A phenylalanine on one of the target's helices is the most distinctive residue of this site, and the starting design surrounds it with nonpolar side chains. The target is transgelin-2-like isoform X1 from Haliotis, possibly just one domain of it, and the binder is an 83-residue helical minibinder. Structures and outcomes here come from prediction, not measurement.

Target sequence: MSDASRAKKSGIGYQIEQKMETSYDQLEQDGTPEAIRAWIQAVLAGDEEAGSLKSSKQRDLHEWLKSGSILCKLINQLLAGIGQPPVSFKKKAPNTFAAFGNIENFNNGCTAYGMKKESLVQSVDLYEGRKGPFVNVINTLHSLGMKANANGFEVMYCGQIERYLCDN

Starting binder: QSPLYEYWTPGLGPEEREARWEKYRGMFEAMWRDLAEVVKEKGIEVPEEKAGDYFDGLSIVMIQNPDLTHEEVVEKYEEQKRQ

This is the structural model for those sequences.
Amino acid sequence: MSDASRAKKSGIGYQIEQKMETSYDQLEQDGTPEAIRAWIQAVLAGDEEAGSLKSSKQRDLHEWLKSGSILCKLINQLLAGIGQPPVSFKKKAPNTFAAFGNIENFNNGCTAYGMKKESLVQSVDLYEGRKGPFVNVINTLHSLGMKANANGFEVMYCGQIERYLCDN
Amino acid sequence: QSPLYEYWTPGLGPEEREARWEKYRGMFEAMWRDLAEVVKEKGIEVPEEKAGDYFDGLSIVMIQNPDLTHEEVVEKYEEQKRQ
């Protein structure tokens, strides 16, 4: 009886996380993580850190992004395109504090770029990189790519919905 | 409560301090977990009643030395304590 009761109580949290992981699998089927990887690498063409990734698997994207340095480089290219100053960041973030600092600066840059507060990355979701919550990271980057397209940035983001526009 | 909280929220009212703590709670939890892995790996024993102060100390060293790895943070803190 107590074992069944204990399993029921923990099962709600497990079910929520499983739904989030299923949502991530759908993002992968839609090609969104790969479109994001390709876009960031195109924006940061020539950057060794950005160019090193060959995979769009969730674990590989997490390790690639979790220091925040690539994302700060990305937003700085976008900000330059609208005449706004760059955010500061640590190029190598060897510890948790440095990484969270970079992620906060990335969010400040996204706000300056015109993204809404509710669209910003949750620093824990990015740094911890749990598959379910990482949906939120992908959704933020998709929204940023769409914002960049709307702002006329020269490197077009080609997410699932915009793919036919990129082919034309 | 935590000296780290005071370090990052000087001059704020109580409601603003609480809002900032909620914002940074995830960072501090991740920081302590990652540091705790290194402390365990190095065989450093920390009494339960001193654990809060110990990890606050490690966190301060990390914040003051943003170019150090977690391992280097633990090593630096341990060296400081011997002095």

That phenylalanine is target Phe97. It follows Asn95 and Thr96, where a loop enters the helix, and the site extends to Phe100, Tyr127 and the charged Lys90, Glu104 and Glu128. Every edit is to the binder. Each mutant is made from, and compared with, the baseline: the best design so far, initially the starting binder.

## Mutant 1

Q: Binder Met27 rests against target Phe97 and Phe100, Met31 against target Thr96 and Phe97, and Asp34 hydrogen-bonds to target Thr96 and Tyr127. What does p.Met27Phe + p.Met31Tyr + p.Asp34Trp do?

A: It is strongly disfavored by the calculation, and no reliable binding arrangement emerges. Three aromatic side chains may crowd the interface while sacrificing the aspartate's hydrogen bonds, but their effects cannot be separated.

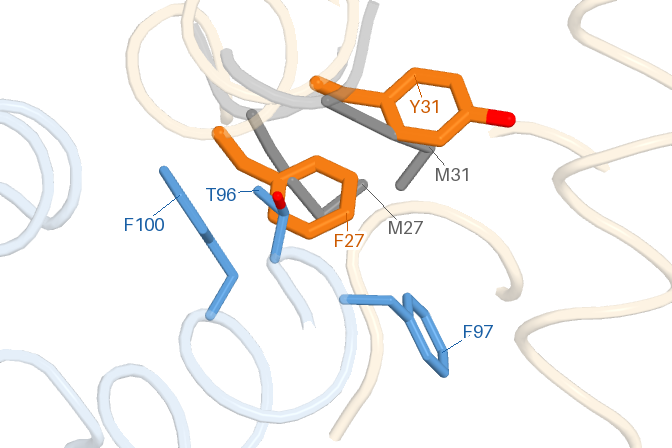
Edits p.Met27Phe + p.Met31Tyr are overlaid on the baseline pose, old side chains gray and new ones orange, with target Thr96, Phe97 and Phe100 in blue. These views use one predicted model apiece and draw its polar contacts as dashes; the text follows the consensus of the predictions, so the two can differ.

## Mutant 2

Q: Binder Met27 touches both target phenylalanines, Arg33 forms a salt bridge with target Glu128, and His70 touches target Asn95 while hydrogen-bonding to Thr96. How does p.Met27Trp + p.Arg33Asn + p.His70Gln fare?

A: The calculation heavily disfavors it and cannot place the binder with confidence. Added bulk, the lost positive charge and altered hydrogen bonding could each contribute.

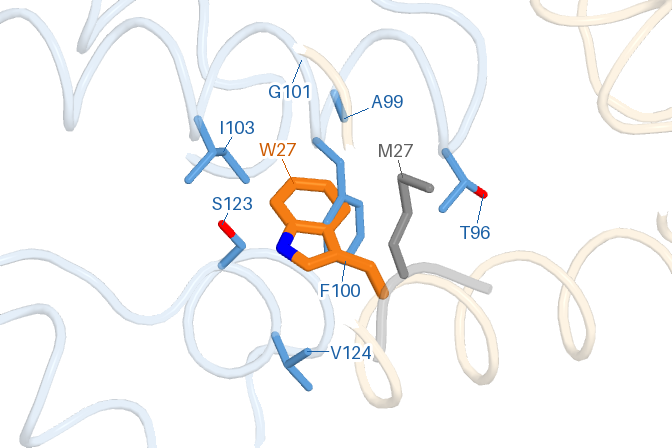
Edit p.Met27Trp is overlaid on the baseline pose near target Thr96, Phe100, Ile103 and Val124.

## Mutant 3

Q: Binder Asp34 and His70 both hydrogen-bond to target Thr96, while Pro66 touches target Lys90 and makes a backbone hydrogen bond to Asn95. What follows from p.Asp34Ala + p.Pro66Tyr + p.His70Trp?

A: This mutant is disfavored by a wide margin, with no dependable pose. Replacing both polar partners of target Thr96 is a plausible cause, although losing the proline may also disturb the binder's loop.

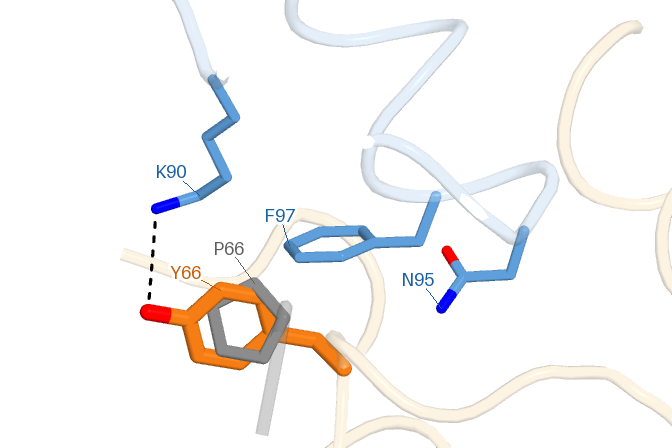
Edit p.Pro66Tyr appears with target Lys90, Asn95 and Phe97.

## Mutant 4

Q: Binder Ile63 lies against target Phe97. What happens with p.Ile63Tyr?

A: It is disfavored by the calculation. The tyrosine still touches Phe97, so the contacts alone do not explain the drop. Perhaps a flat ring fits here less well than a compact, branched side chain.

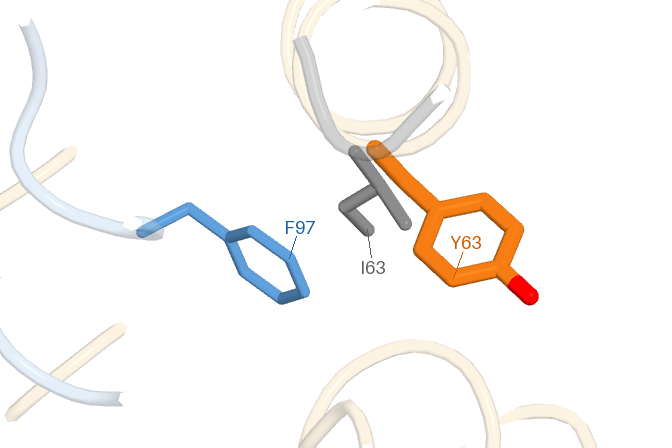
Edit p.Ile63Tyr is shown beside target Phe97.

## Mutant 5

Q: Binder Met31 contacts target Thr96 and Phe97, Pro66 contacts target Lys90 and Asn95, and His70 contacts target Asn95 and Thr96. How does p.Met31Phe + p.Pro66Tyr + p.His70Tyr compare with the baseline?

A: It is sharply disfavored, and the binder's placement becomes uncertain. The larger rings may not fit around this stretch of the target, though no single edit can be blamed.

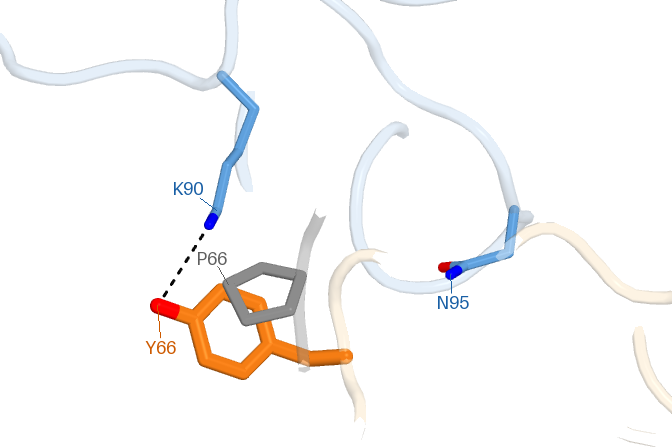
Edit p.Pro66Tyr is drawn with target Lys90 and Asn95.

## Mutant 6

Q: Binder Met27 reaches target Phe97 and Phe100. What is the effect of p.Met27Ile alone?

A: The calculation strongly disfavors it and finds no convincing complex. Both residues are nonpolar and similar in size, so shape is the likely issue: methionine is long and flexible, whereas isoleucine branches next to the backbone.

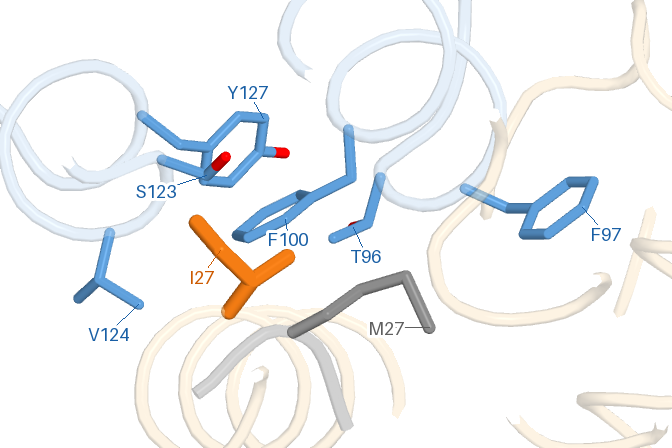
Edit p.Met27Ile is overlaid on the baseline pose near target Thr96, Phe97, Phe100 and Tyr127.

## Mutant 7

Q: Binder Trp8, Met31 and Met62 all touch target Phe97, and both methionines also meet Thr96. What does p.Trp8Lys + p.Met31His + p.Met62Ser do?

A: The combination is disfavored, and its pose is unreliable. Together, these more polar side chains probably give the target's phenyl ring a poorer hydrophobic shelter.

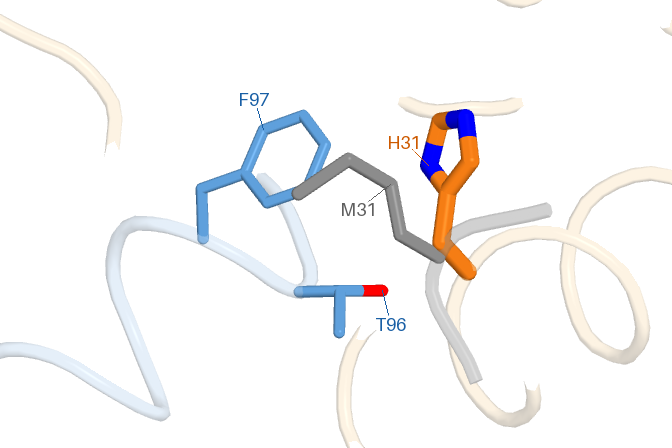
Edit p.Met31His appears beside target Thr96 and Phe97.

## Mutant 8

Q: The methyl group of binder Ala30 sits against target Phe100 and Tyr127. How does p.Ala30Gln fare?

A: The calculation disfavors it. Glutamine keeps target Tyr127 but trades Phe100 for Thr96. Elsewhere, binder Ser2 now touches target Phe97, and binder Pro3 and Leu4 touch target Gly101, while the salt bridges from binder Arg33 to target Glu128 and binder Asp67 to target Lys90 disappear. The longer side chain seems to shift the whole binder.

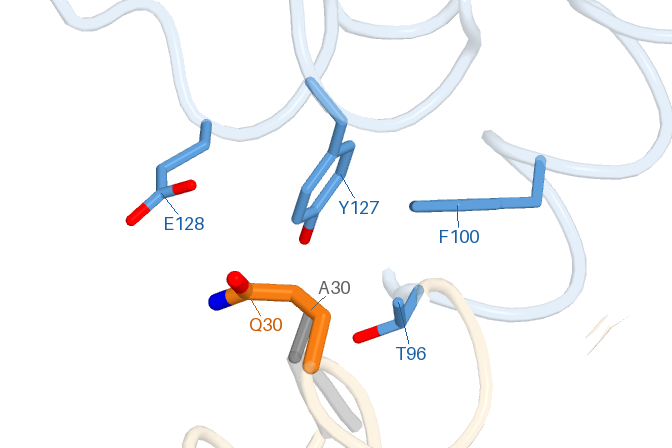
Edit p.Ala30Gln is shown with target Thr96, Phe100, Tyr127 and Glu128.

## Mutant 9

Q: Binder Asn65, in a loop, only grazes target Asn95. What comes of p.Asn65Gly?

A: It is heavily disfavored by the calculation, leaving no trustworthy pose. So faint a contact does not explain this. Glycine may loosen the loop that presents binder Pro66, Asp67 and Leu68 to the target.

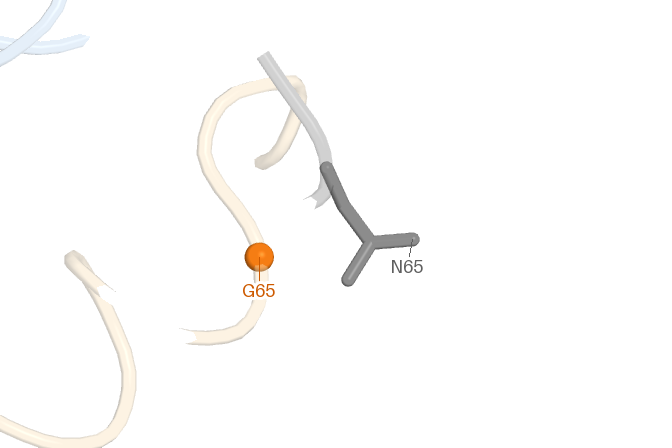
Edit p.Asn65Gly is shown with no target residue near enough to draw.

## Mutant 10

Q: Binder Ile63 adjoins target Phe97. What does the calculation make of p.Ile63Trp?

A: The mutant is disfavored, and the tryptophan makes no consistent target contact. Taken with the tyrosine result, this suggests that large aromatics suit the position less well than isoleucine.

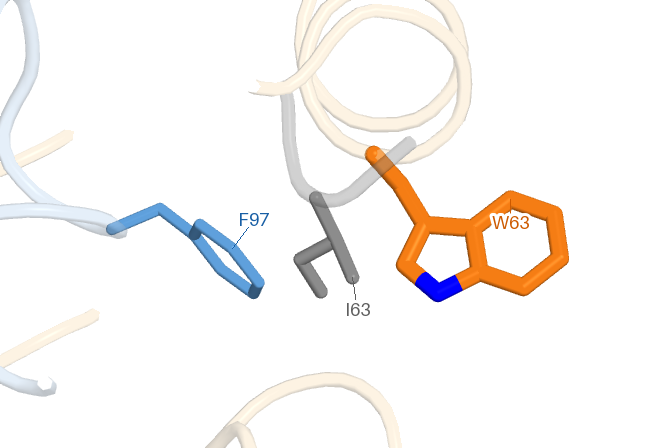
Edit p.Ile63Trp is drawn with target Phe97.

## Mutant 11

Q: Binder Met62 lies along target Asn95, Thr96 and Phe97. What happens with p.Met62Ile?

A: The calculation disfavors it by a large margin and settles on no clear pose. As at binder position 27, an unbranched chain probably follows the target's surface in a way isoleucine cannot.

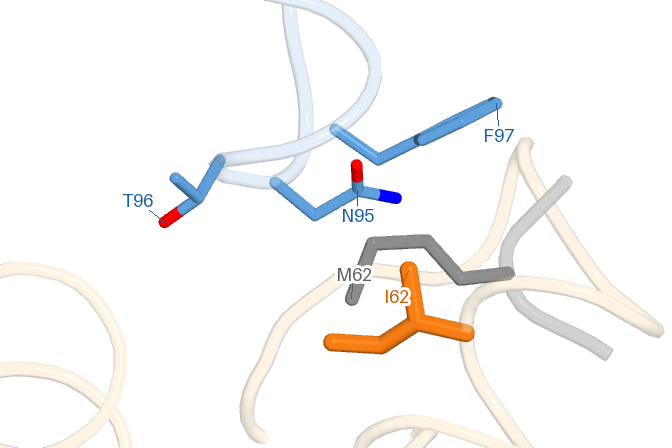
Edit p.Met62Ile appears with target Asn95, Thr96 and Phe97.

## Mutant 12

Q: Binder Gly26, in the second helix, scarcely reaches target Phe100 and Val124. What is the effect of p.Gly26Trp?

A: It is strongly favored by the calculation and becomes the baseline. The tryptophan rests against target Val124. Covering that nonpolar side chain may help, as may replacing a flexible glycine within a helix.

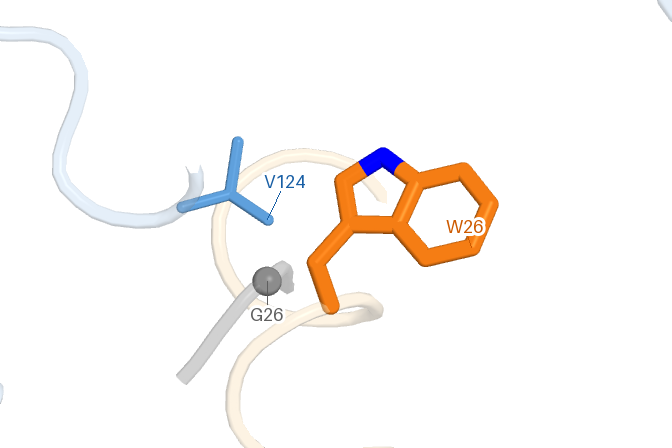
Edit p.Gly26Trp is shown beside target Val124.

## Mutant 13

Q: With Trp26 carried forward, how does p.Met27Pro fare, replacing the binder methionine that meets target Phe97 and Phe100?

A: It is sharply disfavored, with no credible docking arrangement. Proline lacks both methionine's reach and a backbone amide hydrogen, so it probably removes packing and distorts the helix.

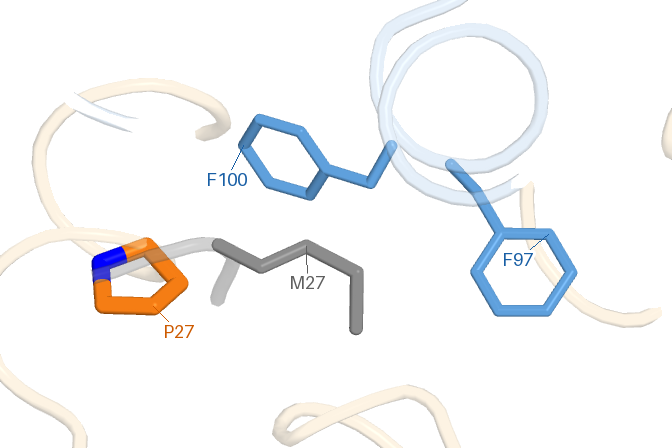
Edit p.Met27Pro is drawn with target Phe97 and Phe100.

## Mutant 14

Q: Binder Ile63 touches target Phe97, the Leu68 backbone hydrogen-bonds to target Asn95, and Thr69 brushes target Pro94. What follows from p.Ile63Glu + p.Leu68Thr + p.Thr69Trp?

A: The calculation strongly disfavors the set, and the pose is left in doubt. A charge beside target Phe97 could be costly, and the other two edits could reshape the binder's loop.

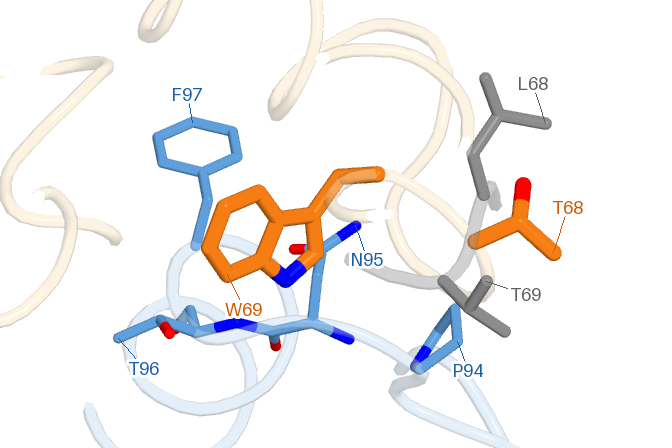
Edits p.Leu68Thr + p.Thr69Trp are overlaid on the baseline pose with target Pro94, Asn95, Thr96 and Phe97.

## Mutant 15

Q: Binder Met31 touches target Thr96 and Phe97, Ile63 touches that same ring, and Asp67 pairs with target Lys90. What does p.Met31Leu + p.Ile63Thr + p.Asp67Val do?

A: It is heavily disfavored. Binder Leu31 keeps only target Thr96, and Val67 merely skims target Pro94 and Asn95. Binder Thr63 still meets target Phe97, now joined by binder Pro66. The lost salt bridge and the loss of methionine against the ring may both matter.

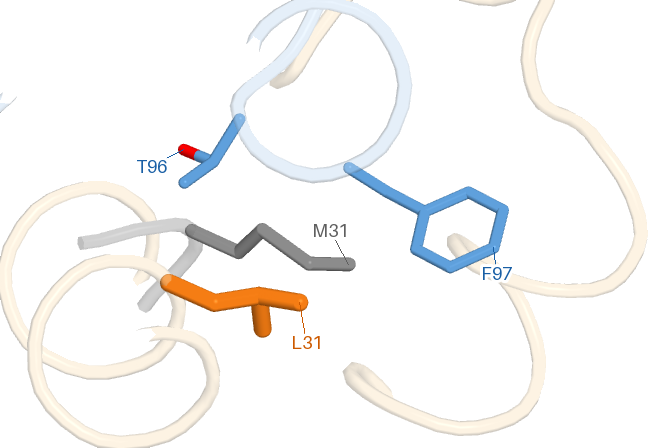
Edit p.Met31Leu appears with target Thr96 and Phe97.

## Mutant 16

Q: Binder Pro10, in a loop, and Arg20, in the second helix, have no consistent target contact, while Trp26 touches target Val124. How does p.Pro10Ala + p.Arg20Lys + p.Trp26Gly fare?

A: It is favored by the calculation and becomes the baseline. Neither Ala10 nor Lys20 makes a lasting target contact, and the restored Gly26 only grazes target Phe100 and Val124. These contacts do not explain the gain. The first two edits may act through the binder's own conformation, but neither is tested alone.

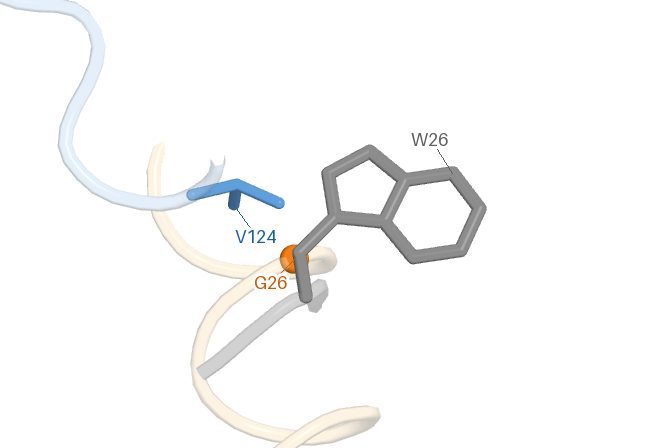
Edit p.Trp26Gly is shown with target Val124.

## What this target wants

Mutant 16 is the best design overall: QSPLYEYWTAGLGPEEREAKWEKYRGMFEAMWRDLAEVVKEKGIEVPEEKAGDYFDGLSIVMIQNPDLTHEEVVEKYEEQKRQ

Because position 26 returns to glycine, it differs from the start only by p.Pro10Ala + p.Arg20Lys, yet the calculation strongly favors it over that design. Its confidently predicted interface keeps the original contacts and adds a hydrogen bond from binder Tyr24 to target Glu104.

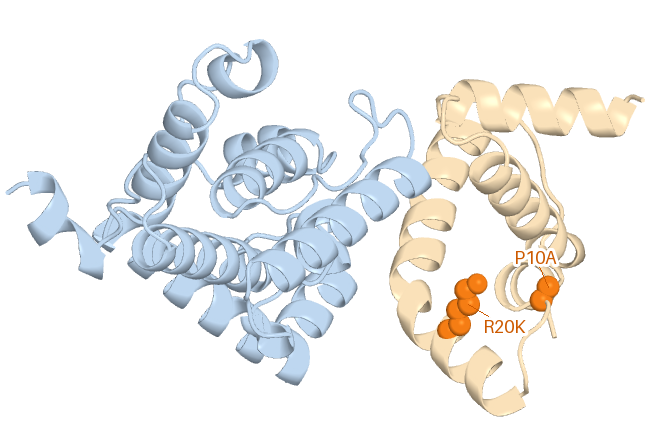
The final complex shows the target in pale blue and the binder in pale orange, with the side chains from p.Pro10Ala + p.Arg20Lys as orange spheres.

The predictions favor a nonpolar cradle for target Phe97, built from binder Trp8, Met27, Met31, Met62 and Ile63. Single edits support flexible methionine at 27 and 62, compact isoleucine at 63, and small alanine at 30, facing target Phe100 and Tyr127. Tryptophan at binder position 26 helps in the starting background, but the best design does without it.

Around this core, the favored designs keep binder Asp34 and His70 hydrogen-bonded to target Thr96, and the backbones of binder Pro66 and Leu68 bonded to target Asn95. Binder Lys23, Arg33 and Asp67 pair with target Glu104, Glu128 and Lys90, respectively. None of these binder residues is edited alone, so their individual worth is uncertain.

The predictions argue against isoleucine at binder positions 27 and 62, proline at 27, glutamine at 30, large aromatics at 63, glycine at 65, and bringing several bulky or polar side chains into the core at once.